# Editing a nanobody against putative odorant-binding protein 56a

Target, putative odorant-binding protein 56a from Aedini: MTSIRLLGLIVFAGVLGQCASQISSDDAKKIDDYRKECVELSDVSVESAVKIHSGVEIEDPDWSTKRYVQCFFQKMQFMDENGVMLKDAVVEFFSRIQDESRAKAMVQNCDIQKENPLDTAYAVLVCYQRNKN

Starting nanobody, numbered sequentially: QVQLVETGGGLVQPGGSLRLSCTASGFTFSQYYMYWVRQAPGKGLEWLSEITAYTGSTSYADSVKGRFTISRDNAKNTLYLQMNSLQPDDTAVYFCAKHEDPGVIGFFGRLYWGQGTQVTVSS

All structures and binding effects here are computed predictions, untested by experiment.

## 1. Mutant T55S

Problem: The binder's Thr55, in CDR2, rests against target Lys29 and hydrogen-bonds to Asp32. What does T55S do?

Solution: Predicted binding is essentially unchanged, so the starting design remains the current lead. Ser55 has no stable contact, but the pose shifts and binder Tyr54 hydrogen-bonds to the target's Ile23 backbone, perhaps compensating.

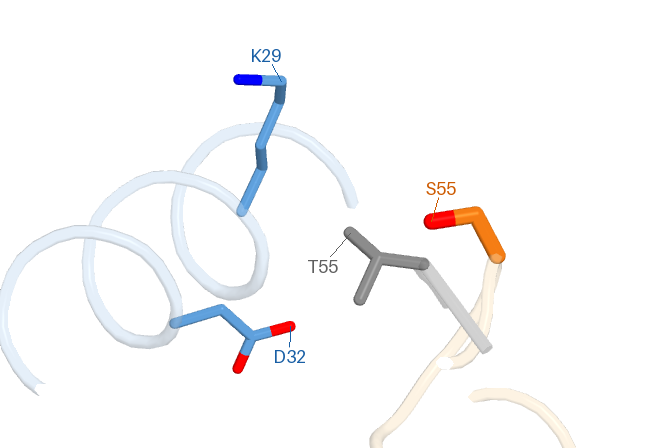
T55S, with the old side chain gray, the new one orange, and target Lys29 and Asp32 blue. The close-ups each come from a single predicted structure, whose polar contacts are dashed; the text goes by what most predictions agree on, which may be fewer bonds.

## 2. Mutant Y33M+I105L

Problem: CDR1 Tyr33 hydrogen-bonds to target Asp32, while CDR3 Ile105 touches target Ile23, Phe93 and Ile97. How does Y33M+I105L fare?

Solution: It comes out far behind in the prediction. No reliable pose emerges, so contacts cannot explain the result or single out either edit.

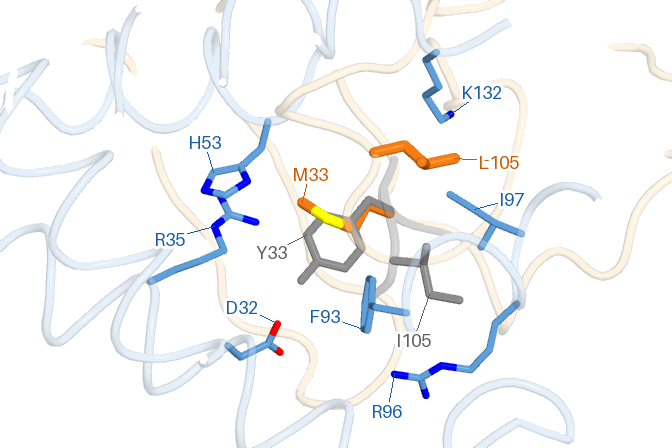
Y33M+I105L laid onto the earlier pose, near target Asp32, Phe93 and Ile97.

## 3. Mutant D101H+I105N

Problem: CDR3 Asp101 forms a salt bridge with target Lys132, and binder Ile105 occupies a hydrophobic patch. What follows from D101H+I105N?

Solution: Predicted binding is reduced. In a shifted pose, both new residues touch target Ile97, and binder positions 100 and 101 lose their bridges to Lys132. Lost charge pairing and a polar amide on a greasy surface may both contribute.

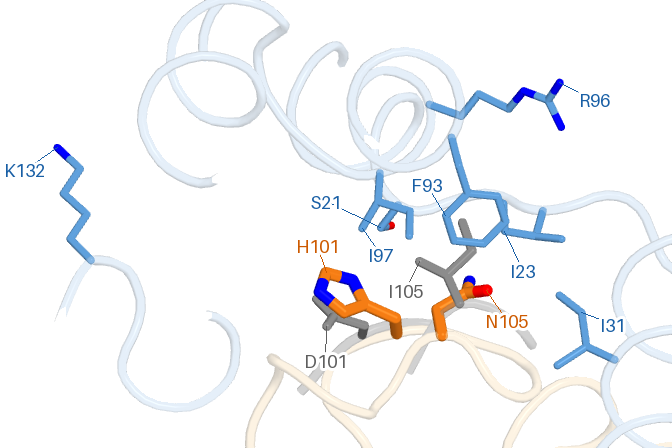
D101H+I105N near target Ile23, Phe93, Ile97 and Lys132.

## 4. Mutant Y33R+F107L

Problem: Binder Tyr33 bonds to target Asp32, and CDR3 Phe107 nestles among target His53, Phe72, Phe78, Phe93 and Phe94. What does Y33R+F107L change?

Solution: This mutant falls behind in the prediction. Arg33 pairs with Asp32 but approaches the target's like-charged Arg35. Leu107 gains a backbone hydrogen bond to His53 but loses Phe94. Repulsion or poorer aromatic packing could be responsible.

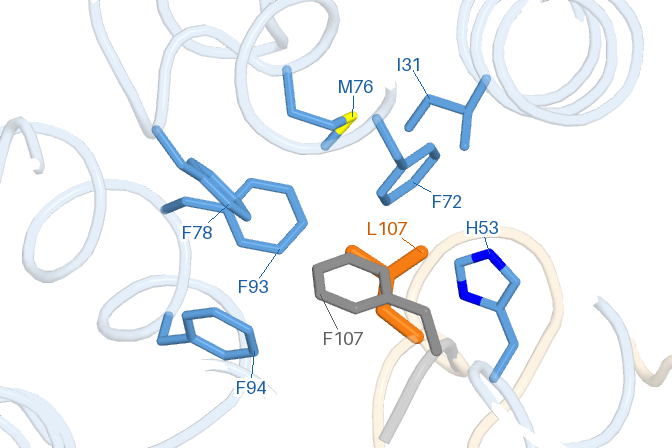
F107L among target His53, Phe72, Phe78, Phe93 and Phe94.

## 5. Mutant T55P

Problem: Binder Thr55 contacts target Lys29 and Asp32. How does T55P compare with the current lead?

Solution: Predicted binding is reduced. Pro55 makes no lasting contact, and the shifted binder loses packing against target Ala28 and Asp32. Serine gave up this position's contacts without penalty, so proline's constrained backbone is the likelier cause.

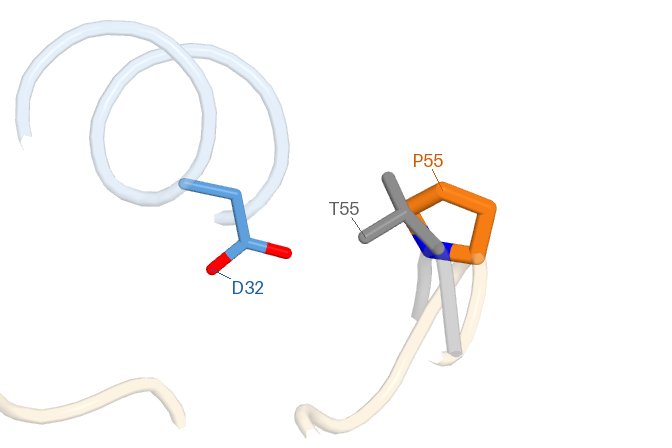
T55P near target Asp32, with the old binder laid onto the new pose.

## 6. Mutant H99N+V104L

Problem: In CDR3, His99 hydrogen-bonds to the target's His53 backbone, and Val104 touches target Ile23, Ala28 and Ile31. What happens with H99N+V104L?

Solution: The prediction puts it behind. Asn99 keeps the bond, but Leu104 loses Ile23, and binder Glu100 no longer bridges to target Lys132. Leucine's bulk may disturb the loop, although neither edit is tested alone.

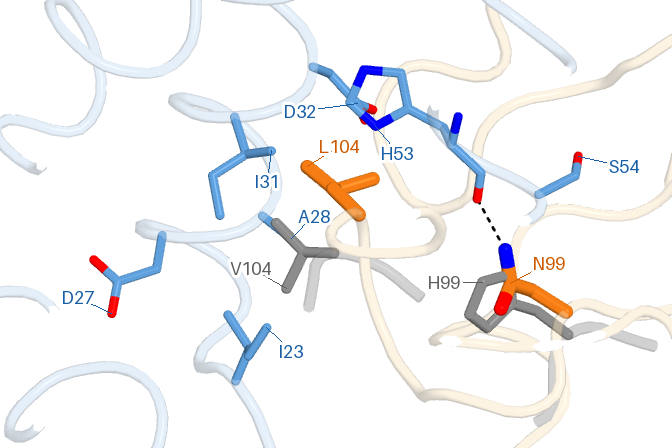
H99N+V104L near target Ile23, Ala28, Ile31 and His53.

## 7. Mutant T55S+V104G

Problem: Binder Thr55 meets target Lys29 and Asp32, while binder Val104 meets Ala28 and Ile31 on the same helix, plus Ile23. What does T55S+V104G do?

Solution: Predicted binding is improved, and this becomes the current lead. Ser55 has no steady partner, and Gly104 only grazes target His53. The pose shifts, bringing binder Tyr54 and Pro102 to target Ile23. Since T55S alone was neutral, glycine probably drives the gain, perhaps by letting CDR3 settle differently.

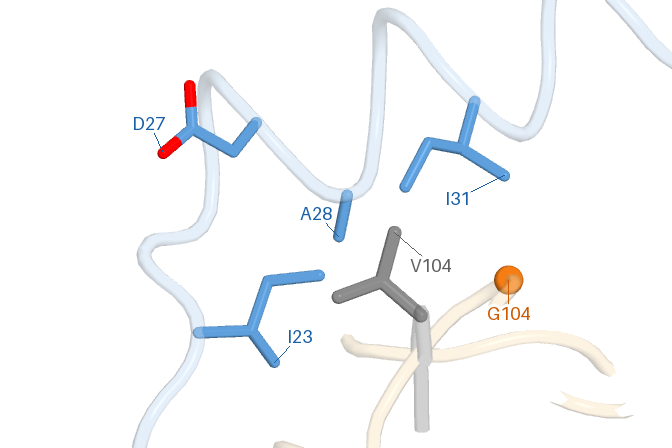
V104G near target Ile23, Ala28 and Ile31.

## 8. Mutant F29V+A53P

Problem: CDR1 Phe29 has no stable target contact, and CDR2 Ala53 brushes target Ala28 and Asp32. How does F29V+A53P fare?

Solution: It comes out ahead in the prediction, and both edits are kept. Val29 remains unengaged, and Pro53 grazes Ala28. Target Asp32 gains a hydrogen bond from binder Ser57 but loses those from Tyr33 and Thr52. These contacts do not explain the gain; altered loop shape might.

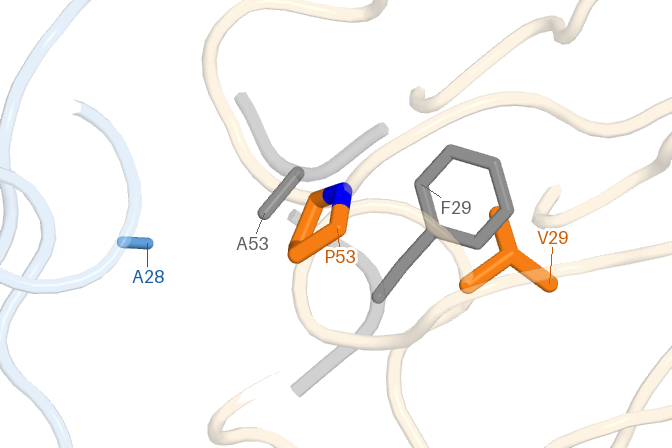
F29V+A53P with target Ala28.

## 9. Mutant Y54F+S57T

Problem: In CDR2, Tyr54 lies against target Ser25 and Ala28, and Ser57 hydrogen-bonds to target Asp32 and Lys36. What is the effect of Y54F+S57T?

Solution: Predicted binding stays about level, and neither edit is kept. Phe54 preserves the packing, while Thr57 retains both bonds and adds packing. Tyrosine's hydroxyl appears dispensable here.

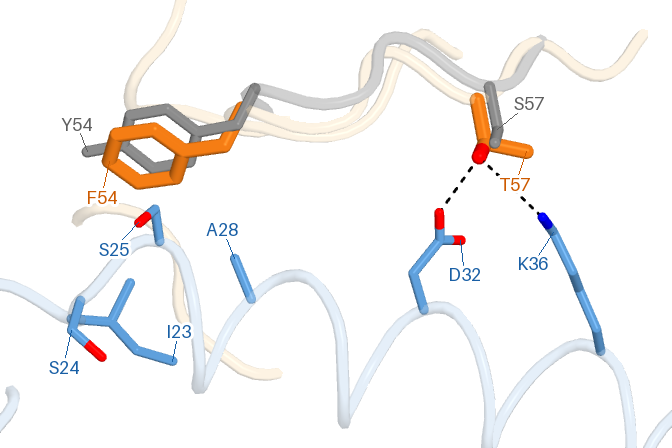
Y54F+S57T near target Ser25, Ala28, Asp32 and Lys36.

## 10. Mutant Y35A+D101Y

Problem: CDR1 Tyr35 rests on target Val50 and Ser54, while binder Asp101 now just skims target Ile97. Where does Y35A+D101Y land?

Solution: It lands far behind in the prediction. Tyr101 packs against Ile97 and hydrogen-bonds to target Gln98, but Ala35 has no steady contact. Losing the ring at position 35 plausibly outweighs the additions, though either edit could be harmful.

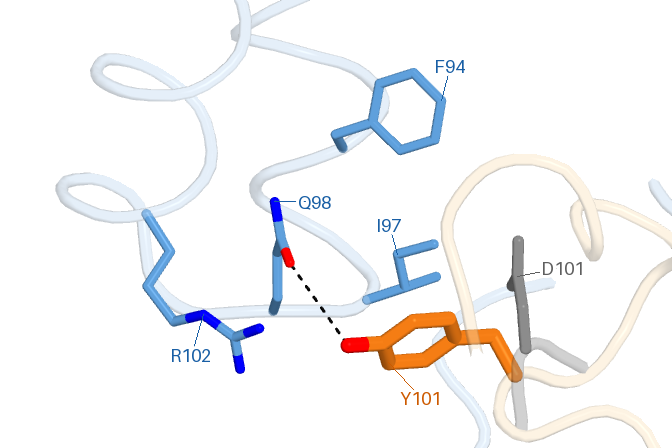
D101Y near target Ile97 and Gln98.

## 11. Mutant S59L+F108Y

Problem: CDR2 Ser59 lightly touches target Val46 and Val50, and CDR3 Phe108 now sits against target Phe94, Gln98 and Met106. What does S59L+F108Y do?

Solution: Predicted binding is reduced. The pose shifts, Leu59 meets Val46, and Tyr108 trades Gln98 and Met106 for target Asn131 and Lys132. The added hydroxyl may suit that largely nonpolar site poorly, but leucine's role is unresolved.

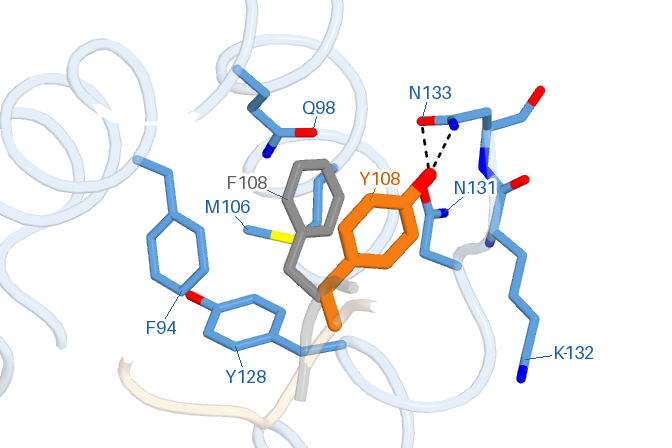
F108Y near target Phe94, Met106, Asn131 and Lys132.

## 12. Mutant Y54L

Problem: Binder Tyr54 leans on the target helix at Ser25 and Ala28. What happens with Y54L?

Solution: The mutant comes out ahead in the prediction and becomes the current lead. Leu54 keeps both partners, while binder Glu100 gains a salt bridge to target Arg102. The benefit may be indirect, since the local contacts do not explain it.

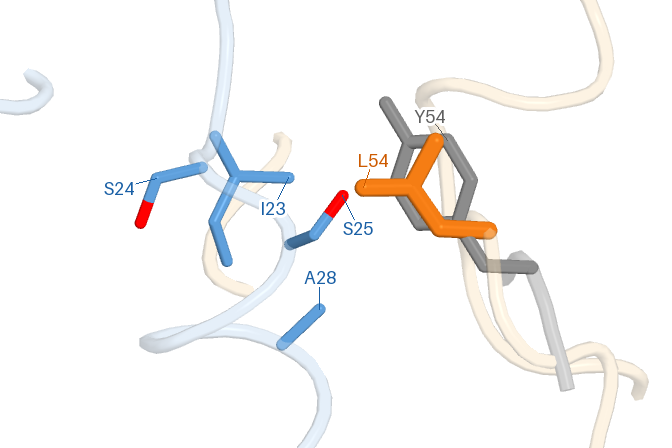
Y54L beside target Ser25 and Ala28.

## 13. Mutant L54Y+S55T

Problem: Binder Leu54 touches target Ser25 and Ala28, and binder Ser55 now hydrogen-bonds to target Asp32. How does the reversion L54Y+S55T compare?

Solution: Predicted binding is about unchanged, so the current lead stands. Those contacts persist, Thr55 adds target Lys29, and the bridge to target Arg102 disappears. Threonine's packing may offset that loss, suggesting that these positions' preferences depend on context.

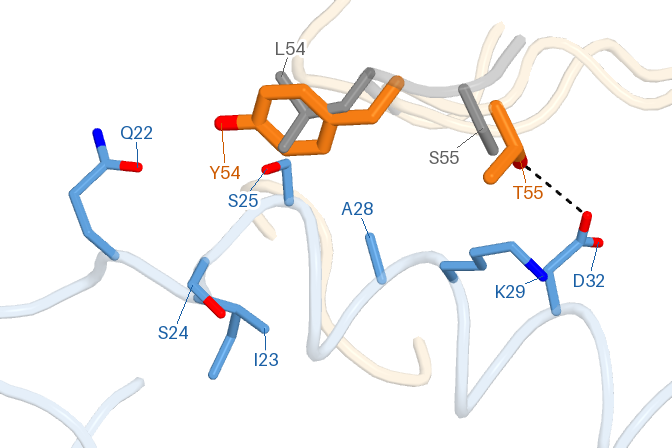
L54Y+S55T near target Ser25, Ala28, Lys29 and Asp32.

## 14. Mutant P102S+L111H

Problem: In CDR3, Pro102 contacts target Ile23 and Ile97, and Leu111 grazes target Ser54. What follows from P102S+L111H?

Solution: Predicted binding is sharply reduced. Ser102 and His111 hydrogen-bond to the target backbone at Ile23 and Ser54, respectively. These bonds may not repay the cost of shedding water and losing proline's packing and rigidity; each edit's share is unknown.

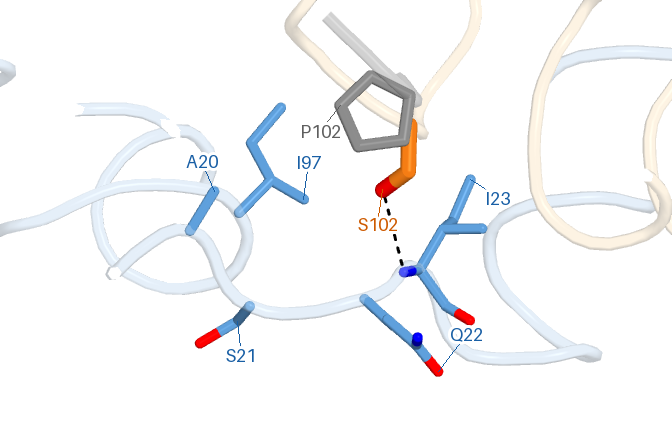
P102S near target Ile23 and Ile97.

## 15. Mutant T28S

Problem: CDR1 Thr28 makes no consistent target contact. What does T28S do?

Solution: The prediction is roughly a tie, and the edit is dropped. Ser28 is likewise unengaged, probably explaining the tolerance. Binder Phe107 and Phe108 gain contacts with target His53 and Asn131, without evident benefit.

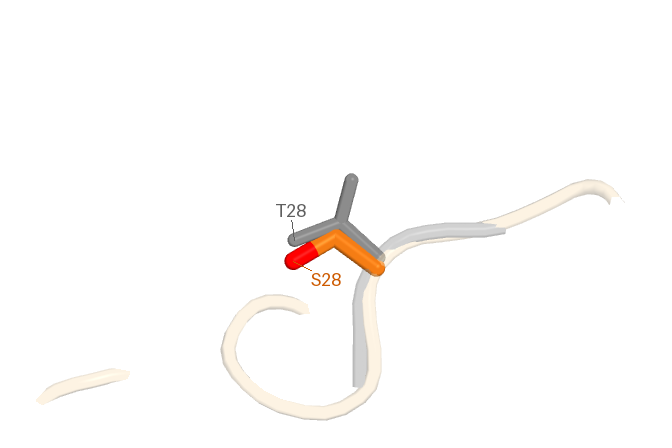
T28S, with no target residue close enough to draw.

## What this target wants

The best design carries F29V+A53P+Y54L+T55S+V104G and comes out far ahead of the start, with a confidently predicted interface.

Final sequence: QVQLVETGGGLVQPGGSLRLSCTASGFTVSQYYMYWVRQAPGKGLEWLSEITPLSGSTSYADSVKGRFTISRDNAKNTLYLQMNSLQPDDTAVYFCAKHEDPGGIGFFGRLYWGQGTQVTVSS

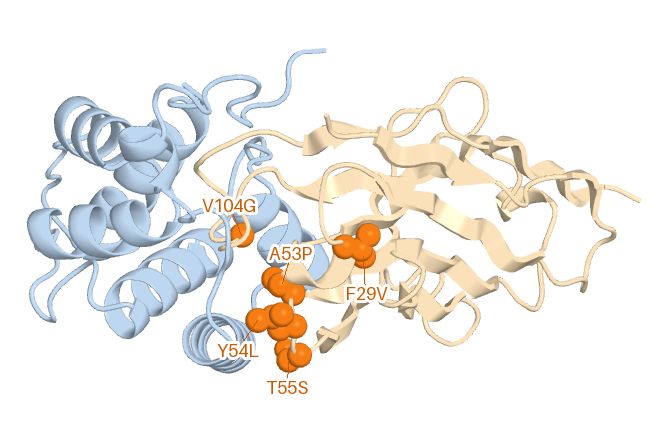
The final complex, target pale blue and binder pale orange, with changed side chains as orange spheres.

The predictions favor a hydrophobic CDR3, with Ile105, Phe107 and Phe108 against the target's phenylalanine-rich surface and Pro102 against Ile23 and Ile97. They favor glycine at binder position 104, whose backbone bonds to target His53, and retaining binder Tyr35 and Trp47 over target Val50.

Around that core, the modelled binder offers small hydroxyl side chains at 52, 55 and 57 to target Asp32, and leucine at 54 to Ser25 and Ala28. Its acidic Glu50 and Glu100 pair with target Arg35 and Arg102.

The predictions disfavor proline at binder position 55. Paired edits also caution, less conclusively, against polar replacements at 102, 105 and 108, extra bulk at 104, smaller residues at 35 and 107, and positive charge beside target Arg35.